# A nanobody on a bacterial HotDog fold, substitution by substitution

The surface this nanobody covers spans a long helix, the loop and short helix that precede it, and neighbouring strands, mixing greasy patches with charged side chains. It belongs to a bacterial HotDog ACOT-type domain-containing protein, of which the sequence shown may be just one domain. All structures and effects here are a model's predictions, and none has been checked by experiment.

Target sequence: MEKVTSNICKTKDIGTYGNLFGGVMLAWVDEAAGIYAMKKTGEKHMVTLRFGEVLFRKPVKVGDIVEFYCGNGKVGNSSFSFDIKAVVDGIDVFSTDCTLVALDSEGRPKTIDQK

Starting nanobody: EVQLQESGGGLVQAGGSLRLSCAASGSSISFAILGWYRQAPGKQREVVAVILRSGITFYVDSVKGRFTISRDNAKNTVYLQMNSLKPEDTAVYYCNVRRFRRGVREEWGKGTLVTVSS

Co-folded model of the target and the binder:
Amino acid sequence: MEKVTSNICKTKDIGTYGNLFGGVMLAWVDEAAGIYAMKKTGEKHMVTLRFGEVLFRKPVKVGDIVEFYCGNGKVGNSSFSFDIKAVVDGIDVFSTDCTLVALDSEGRPKTIDQK
Amino acid sequence: EVQLQESGGGLVQAGGSLRLSCAASGSSISFAILGWYRQAPGKQREVVAVILRSGITFYVDSVKGRFTISRDNAKNTVYLQMNSLKPEDTAVYYCNVRRFRRGVREEWGKGTLVTVSS
């Protein structure tokens, strides 16, 4: 797996239980997923179609540096599927898999041209 | 980059509704992750709602079922519909844009004040 992005958990990112809000985590995940998919496919317009099983493995606290890793990419006709995880201090804190779809200028699925 | 301007704040009675708008200019938000945050007097800024590029939304528990985040990419605008407002919702509300850009990843609006009286 390769490192794609990182984010620092700040007080503004905390939810009800004093941990990183799951919605902010998934926003960071979606950011990393978009970057990884565009890099691997060369497509400029990749949007998330689905997330698989989402696992919040350990709580994330204010001040934690959250590093995002992606790997095991598989190209379909208009889709790109891969694994993503988040790591704090070498420990897996979040994992899922996802599928993104390539869109044309009219917002319709397009064939991914592999290089 | 992108400039953000919130509007729609004001004074409202508890149980009332407001719709906040955040107009973006300078760049498109079509492929951005958008959010609303708030800062109550004497408190730190906190997340309220997030909308992903796909349109999937997330809400903190204190606003779930009462607030709705939405986006209109054609108008380059993000919204927060706030229903059943409570005095504890009193805060300055900020919109937030996260984009996949070289060197610039996050932009904030100037804020709009919402005051909920009992």
């Amino acid at each position: 797996m390769e490192k794609v992005t990182s984010n620092i958990c700040k007080t503004k990112d905390i939810g009800t239980y004093g941990n990183l809000f799951g919605g902010v985590m998934l926003a960071w995940v979606d950011e990393a997923a978009g970057i990884y998919a565009m890099k691997k496919t060369g497509e400029k317009h990749m949007v998330t179609l689905r997330f698989g099983e989402v696992l919040f493995r350990k709580p994330v606290k204010v001040g934690d540096i959250v590093e995002f890793y992606c790997g095991n990419g598989k190209v379909g006709n208009s889709s790109f599927s891969f694994d993503i995880k988040a790591v704090v201090d070498g420990i897996d804190v979040f994992s899922t898999d996802c599928t993104l779809v390539a869109l044309d200028s009219e917002g319709r699925p397009k064939t991914i041209d592999q290089k | 980059e992108v400039q953000l301007q919130e509007s729609g704040g004001g004074l409202v009675q508890a149980g009332g509704s407001l719709r906040l708008s955040c107009a973006a200019s300078g760049s498109s938000i079509s492929f951005a992750i958008l959010g609303w945050y708030r800062q109550a007097p004497g408190k730190q800024r906190e997340v309220v709602a997030v909308i992903l590029r796909s349109g999937i939304t997330f809400y903190v528990d204190s606003v779930k079922g009462r607030f709705t985040i939405s986006r209109d990419n054609a108008k380059n605008t993000v919204y927060l519909q706030m229903n059943s407002l409570k005095p504890e919702d009193t805060a300055v509300y900020y919109c937030n844009v996260r984009r996949f850009r070289r060197g610039v990843r996050e932009e904030w609006g100037k804020g709009t004040l919402v005051t909920v009286s009992s």

Residues are numbered sequentially along each chain, without an antibody numbering scheme. Every substitution is in the nanobody. Each mutant is built on and compared with the current lead, initially the starting design.

## What do Leu52 to Phe and Ser54 to Gly do together?

Predicted binding is much weaker. In the current lead, Leu52 of the CDR2 loop rests against the target's Ala27, Asp30 and Phe51, while nearby Ser54 grazes target Thr48. The mutant has no reliable placement. A ring may be too bulky at 52, or glycine may loosen the loop, but the two effects cannot be separated.

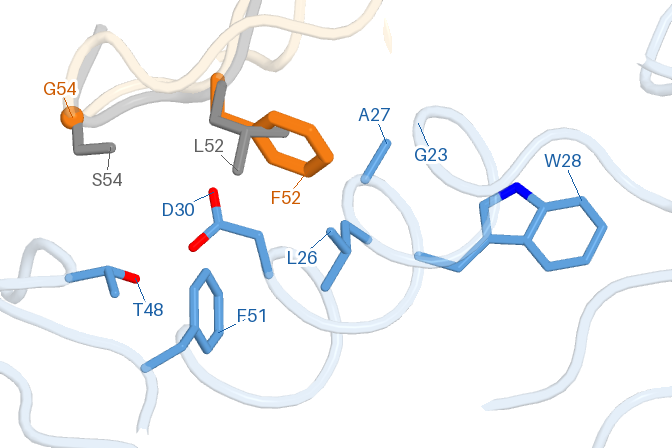
Leu52 to Phe and Ser54 to Gly, overlaid on the earlier pose near target Ala27, Asp30, Thr48 and Phe51, with old side chains gray, new ones orange and target residues blue. Each close-up shows one of several predicted models, with close polar atoms joined by dashes; a bond that most other predictions lack is treated as absent in the text.

## How does Arg53 to Gly fare?

Computed binding goes down. Arg53, in CDR2, forms a salt bridge with target Asp30 and hydrogen bonds to the backbone of Asp30 and Met46. Glycine only brushes the target's Asp30 and Val47, and the nanobody's Val60 also loses contact with target Phe21. Giving up the polar hold on Asp30 is a likely cost.

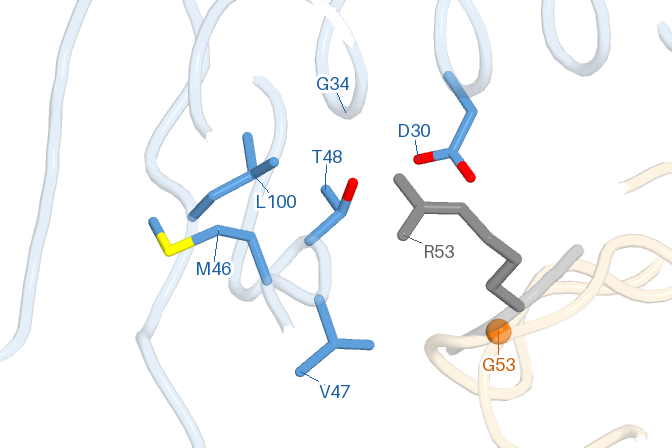
Arg53 to Gly, with target Asp30, Met46 and Val47.

## What about Leu52 to Arg with Arg53 to Glu?

The predicted effect is strongly negative, and the model cannot settle on a pose. Arginine brings a charge to leucine's largely nonpolar site, while glutamate would put an acid beside target Asp30, where a salt bridge stood. Either could be responsible.

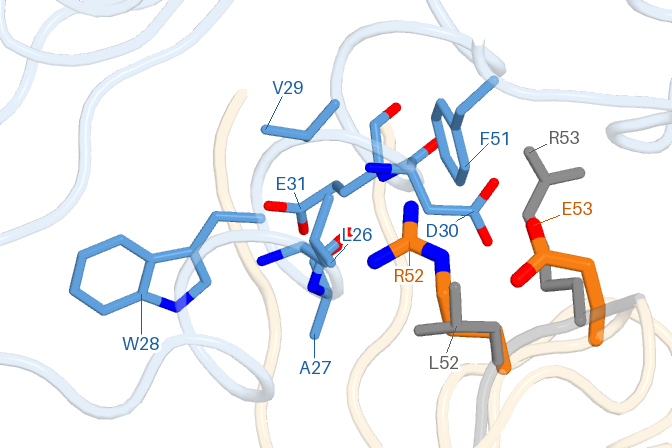
Leu52 to Arg and Arg53 to Glu, overlaid on the earlier pose near target Ala27, Asp30 and Phe51.

## What happens with Ser54 to Leu?

Predicted affinity increases, and this mutant becomes the current lead. Where serine hardly reaches the target's Thr48, leucine lies against both Thr48 and Leu49. The nanobody's Arg53 also gains a hydrogen bond to Thr48. The larger nonpolar side chain probably covers strand surface that serine leaves open.

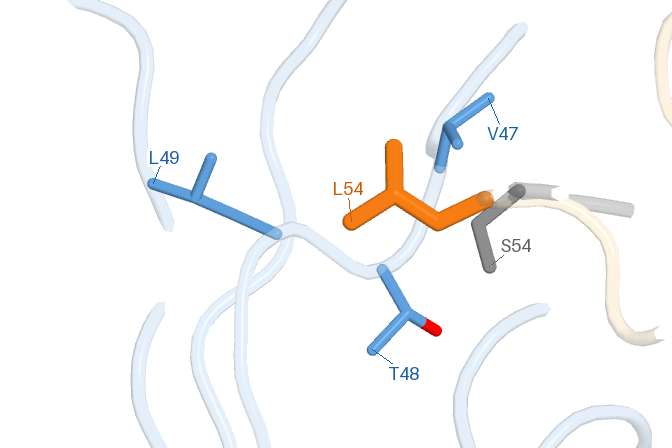
Ser54 to Leu, with target Val47, Thr48 and Leu49.

## How does Leu52 to Lys compare?

Computed binding drops sharply. Leu52 now nestles among the target's Leu26, Ala27, Asp30 and Phe51, and with lysine no dependable complex emerges. Although Asp30 offers an opposite charge, the site is mostly hydrophobic, and burying lysine there is probably costly.

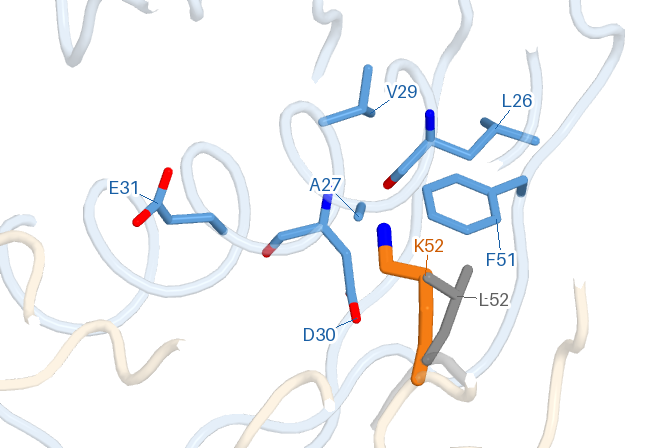
Lys replacing Leu52, overlaid on the earlier pose near target Leu26, Ala27, Asp30 and Phe51.

## What does Leu54 to Ile change?

Predicted binding is far weaker. Isoleucine keeps the contact with target Thr48 but loses Leu49, and the nanobody's Leu52 slips off target Asp30. A new hydrogen bond and packing between Arg101 in CDR3 and target His45 do not compensate. Isoleucine branches closer to the backbone than leucine, which may fit this loop poorly, though the contacts only partly explain so large a drop.

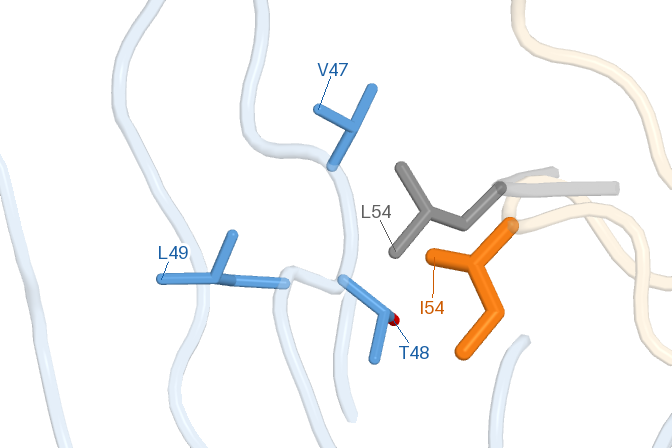
Leu54 to Ile, with target Val47, Thr48 and Leu49.

## Where do Phe58 to Ser and Arg105 to Tyr take the design?

Predicted affinity decreases. The ring of Phe58, in CDR2, covers the target's Phe21, Gly23 and Leu26, whereas serine reaches only Phe21. In this comparison, neither residue at CDR3 position 105 holds a steady contact. Lost hydrophobic coverage is the visible explanation, though tyrosine may contribute.

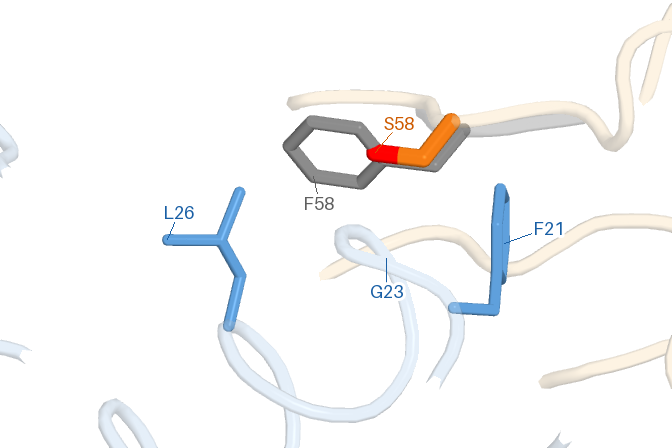
Phe58 to Ser, with target Phe21, Gly23 and Leu26.

## What is the effect of Val50 to Ala?

The predicted effect is large and negative. Val50, at the start of CDR2, only skims the target's Gly23, Val24 and Ala27, yet the alanine mutant cannot be placed with confidence. Such light contacts hardly account for that. Valine may fill space against the helix or support the surrounding nanobody side chains.

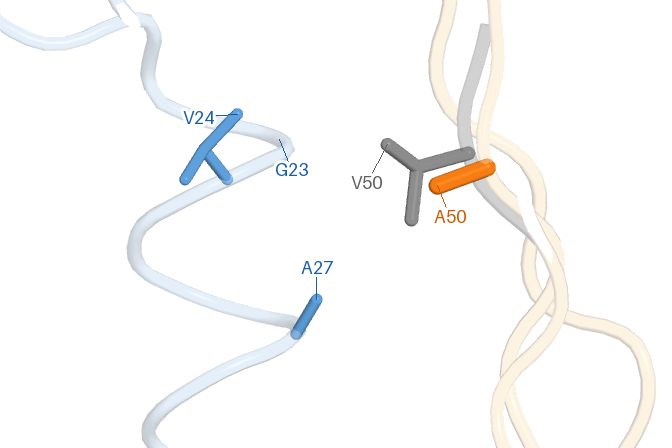
Val50 to Ala, with target Gly23, Val24 and Ala27.

## And Glu106 to Tyr?

Computed binding falls steeply, leaving the pose uncertain. Glu106, in CDR3, makes only glancing contact with target Lys12 in the current lead, although the two form a salt bridge in the starting design. Tyrosine removes the complementary charge and adds bulk, and either may matter.

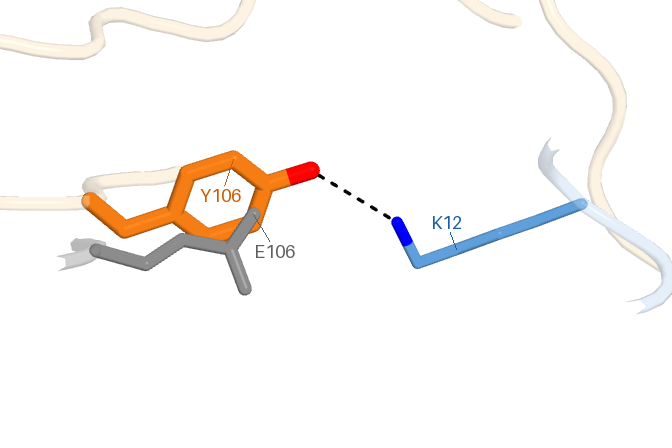
Glu106 to Tyr, with target Lys12.

## What comes of Ile56 to Leu with Phe100 to Tyr?

Predicted binding is stronger, so both substitutions enter the current lead. In CDR2, Ile56 brushes target Phe51, while leucine has no lasting contact. In CDR3, Phe100 lies across the target's Glu31, Gly34, Ile35 and Met38, while tyrosine keeps only Ile35. These reduced contacts do not explain the gain, and neither substitution can be credited alone.

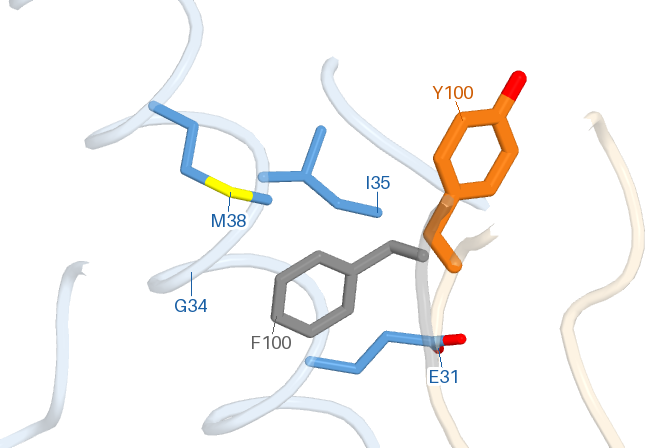
Phe100 to Tyr, with target Glu31, Gly34, Ile35 and Met38.

## How do Arg53 to Thr and Tyr59 to Gln play out?

Computed binding goes up, and the pair is carried forward into the current lead. Threonine gives up arginine's salt bridge and its hydrogen bonds to the target's Met46 and Thr48. It still sits against target Asp30, hydrogen bonding through both backbone and side chain. At CDR2 position 59, glutamine grazes target Phe21 just as tyrosine does.

Position 53 therefore seems to need a polar grip on Asp30, which glycine lacks, more than a positive charge. Which substitution supplies the gain remains open.

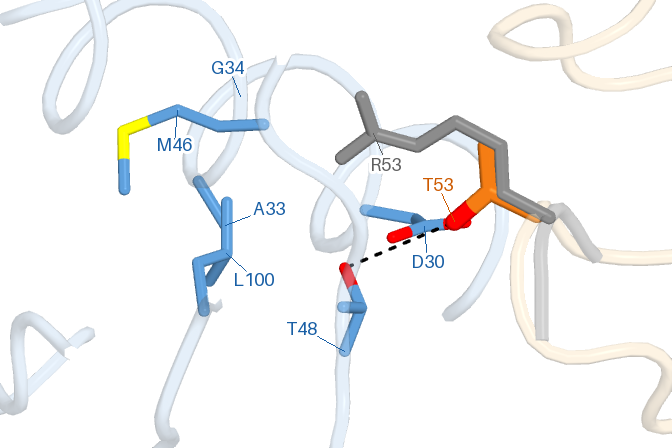
Arg53 to Thr, with target Asp30, Met46 and Thr48.

## What follows from Phe58 to Pro with Arg101 to Met?

The predicted effect is negative. Proline retains the target's Phe21 and Gly23 but misses Leu26, and neither residue at 101 engages the target steadily. Phe31, in CDR1, picks up target Leu103 without rescuing the mutant. As with serine, reduced coverage at 58 is a plausible cause.

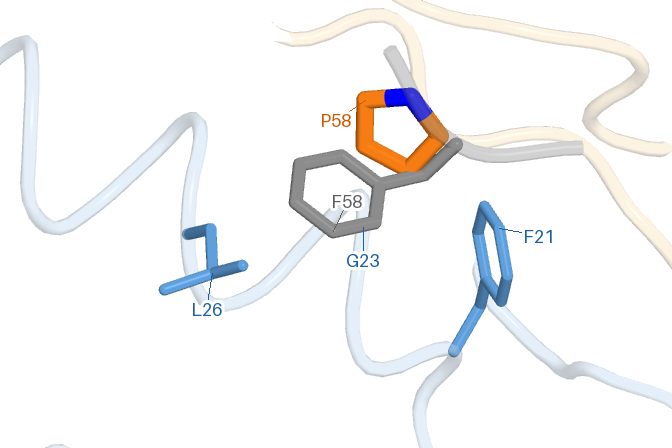
Phe58 to Pro, with target Phe21, Gly23 and Leu26.

## How does the design respond to Leu54 to Pro and Arg105 to Gln?

Predicted affinity decreases greatly, and no trustworthy pose remains. In the current lead, Leu54 leans on the target's Thr48 and Phe51. Arg105 now hydrogen bonds to target Asn7 and the Ser6 backbone, and forms a salt bridge with target Glu31. Proline could distort CDR2 and glutamine cannot supply the charge, so both are suspects.

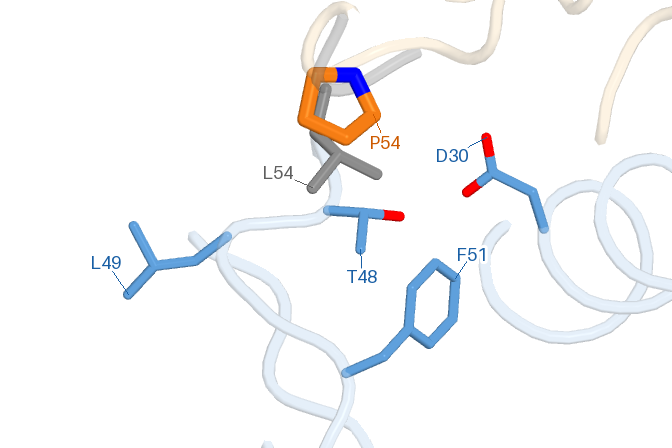
Leu54 to Pro, overlaid on the earlier pose near target Thr48, Leu49 and Phe51.

## What do Thr53 to Tyr and Arg98 to His bring?

Computed binding goes down a long way, with no convincing placement on the target. Tyrosine may be too large to reproduce threonine's close fit to target Asp30. Arg98, in CDR3, hydrogen bonds to the target's Asn7, rests on Trp28 and pairs with Glu31. The shorter, mostly neutral histidine is unlikely to do all this, but the blame cannot be divided.

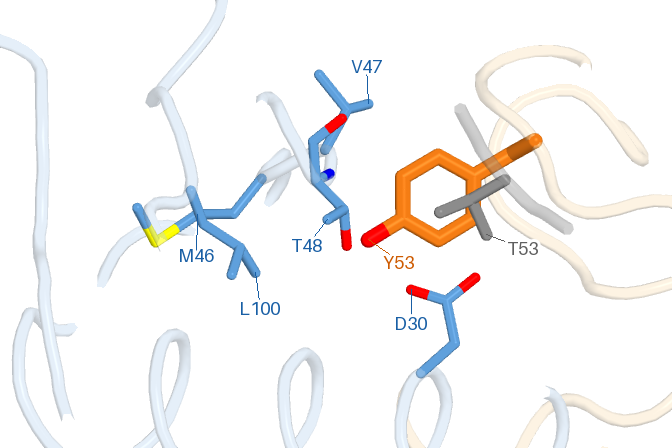
Thr53 to Tyr, overlaid on the earlier pose near target Asp30, Met46 and Thr48.

## What about Leu54 to Val alongside Tyr100 to Ile?

Predicted binding is weaker. Valine keeps target Thr48 but trades Phe51 for Leu49. Isoleucine loses tyrosine's contact with target Ile35, while the nanobody's Phe31 gains target Leu103. Valine branches near the backbone, as isoleucine does, and may share its difficulty at 54, though losing the ring at 100 could matter too.

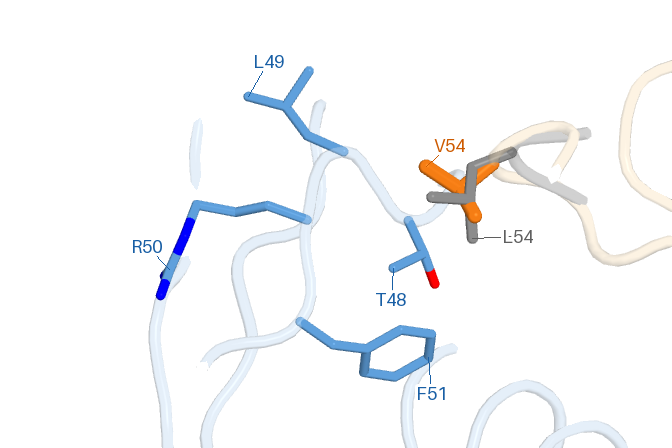
Leu54 to Val, with target Thr48, Leu49 and Phe51.

## How does Phe58 to Pro do with Arg102 to Ser?

Predicted affinity decreases. Proline again leaves target Leu26 uncovered, and the nanobody's Phe31 again reaches target Leu103. Neither arginine nor serine at CDR3 position 102 makes a steady contact, so the missing ring is the likelier cause.

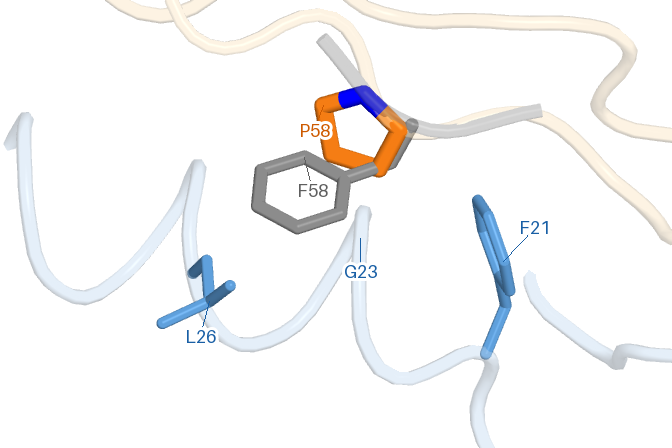
Phe58 to Pro in the mutant carrying Ser102, with target Phe21, Gly23 and Leu26.

## What does Phe58 to Pro do alone?

Computed binding goes down sharply. The contact pattern repeats, with the target's Phe21 and Gly23 retained and Leu26 lost. This isolates proline as harmful, probably through poorer coverage and perhaps backbone strain. The contacts do not clearly explain why the double mutants suffer less.

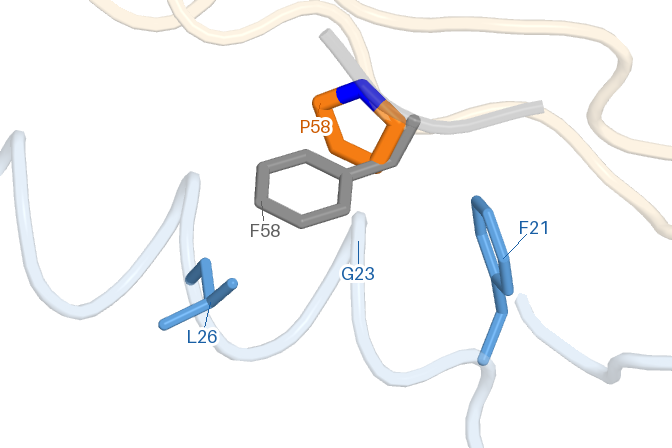
Phe58 to Pro alone, with target Phe21, Gly23 and Leu26.

## What happens with Phe31 to Asn and Leu52 to Phe?

The predicted effect is heavily negative, and the binding position becomes unclear. Phe31 normally rests on the target's His45 and Val47, which a small polar asparagine would cover poorly. Phenylalanine at 52 may crowd leucine's place against the target's Leu26, Ala27 and Asp30. Both mutants carrying Phe52 lose their pose, but neither tests it alone.

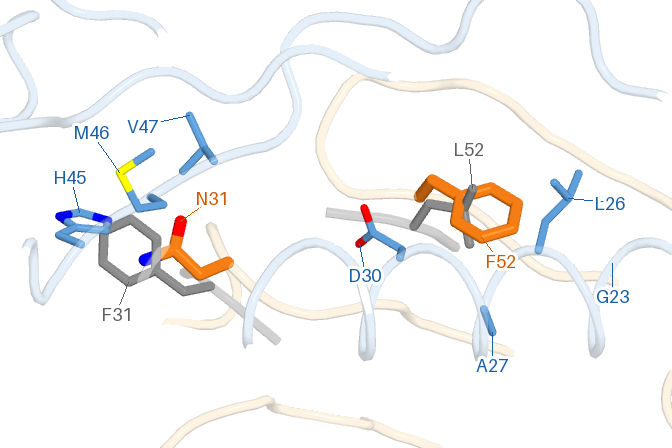
Phe31 to Asn and Leu52 to Phe, overlaid on the earlier pose near target Leu26, Ala27, Asp30, His45 and Val47.

## The resulting design

The best design overall combines Arg53 to Thr, Ser54 to Leu, Ile56 to Leu, Tyr59 to Gln and Phe100 to Tyr. Its predicted binding is much stronger than the starting nanobody's, and its interface is modelled with confidence.

Final nanobody: EVQLQESGGGLVQAGGSLRLSCAASGSSISFAILGWYRQAPGKQREVVAVILTLGLTFQVDSVKGRFTISRDNAKNTVYLQMNSLKPEDTAVYYCNVRRYRRGVREEWGKGTLVTVSS

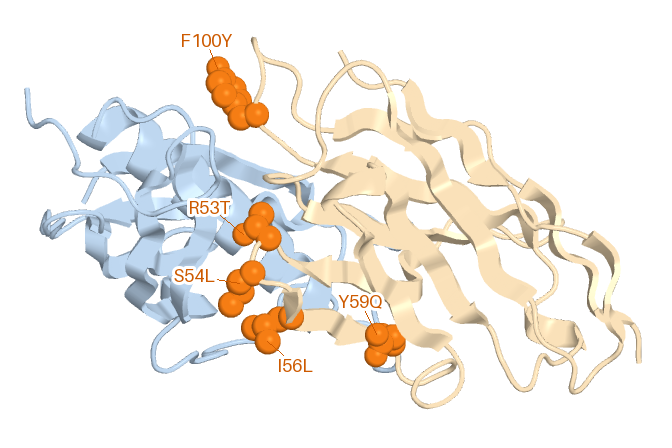
The whole final complex, with the target pale blue, the nanobody pale orange and side chains that differ from the start as orange spheres.

## What this target wants from a binder

The predictions favor closely fitted hydrophobic side chains in CDR2. That means Val50 by target Gly23, Leu52 against target Leu26 and Ala27, Leu54 on the strand at target Thr48 and Phe51, and Phe58 across target Phe21, Gly23 and Leu26. Among these, position 53 suits a hydrogen-bonding partner for target Asp30, and threonine suffices.

In CDR3, the favored design keeps Arg98 and Arg105 facing target Glu31 and Asn7, and Glu106 facing target Lys12. Aromatic rings at 31 and 100 cover the target's His45 and Val47, and its Ile35, respectively. The evidence for the arginines and these rings comes from paired substitutions and is less direct. The framework, left unvaried, also contributes: the nanobody's Val47 bonds backbone to backbone with target Lys12, which Tyr37 and Trp108 also touch.

The predictions argue against alanine at 50, a positive charge at 52, glycine at 53, isoleucine at 54, proline at 58 and tyrosine at 106. More tentatively, they discourage rings at 52 and 53, an acid facing target Asp30, valine or proline at 54, and serine at 58.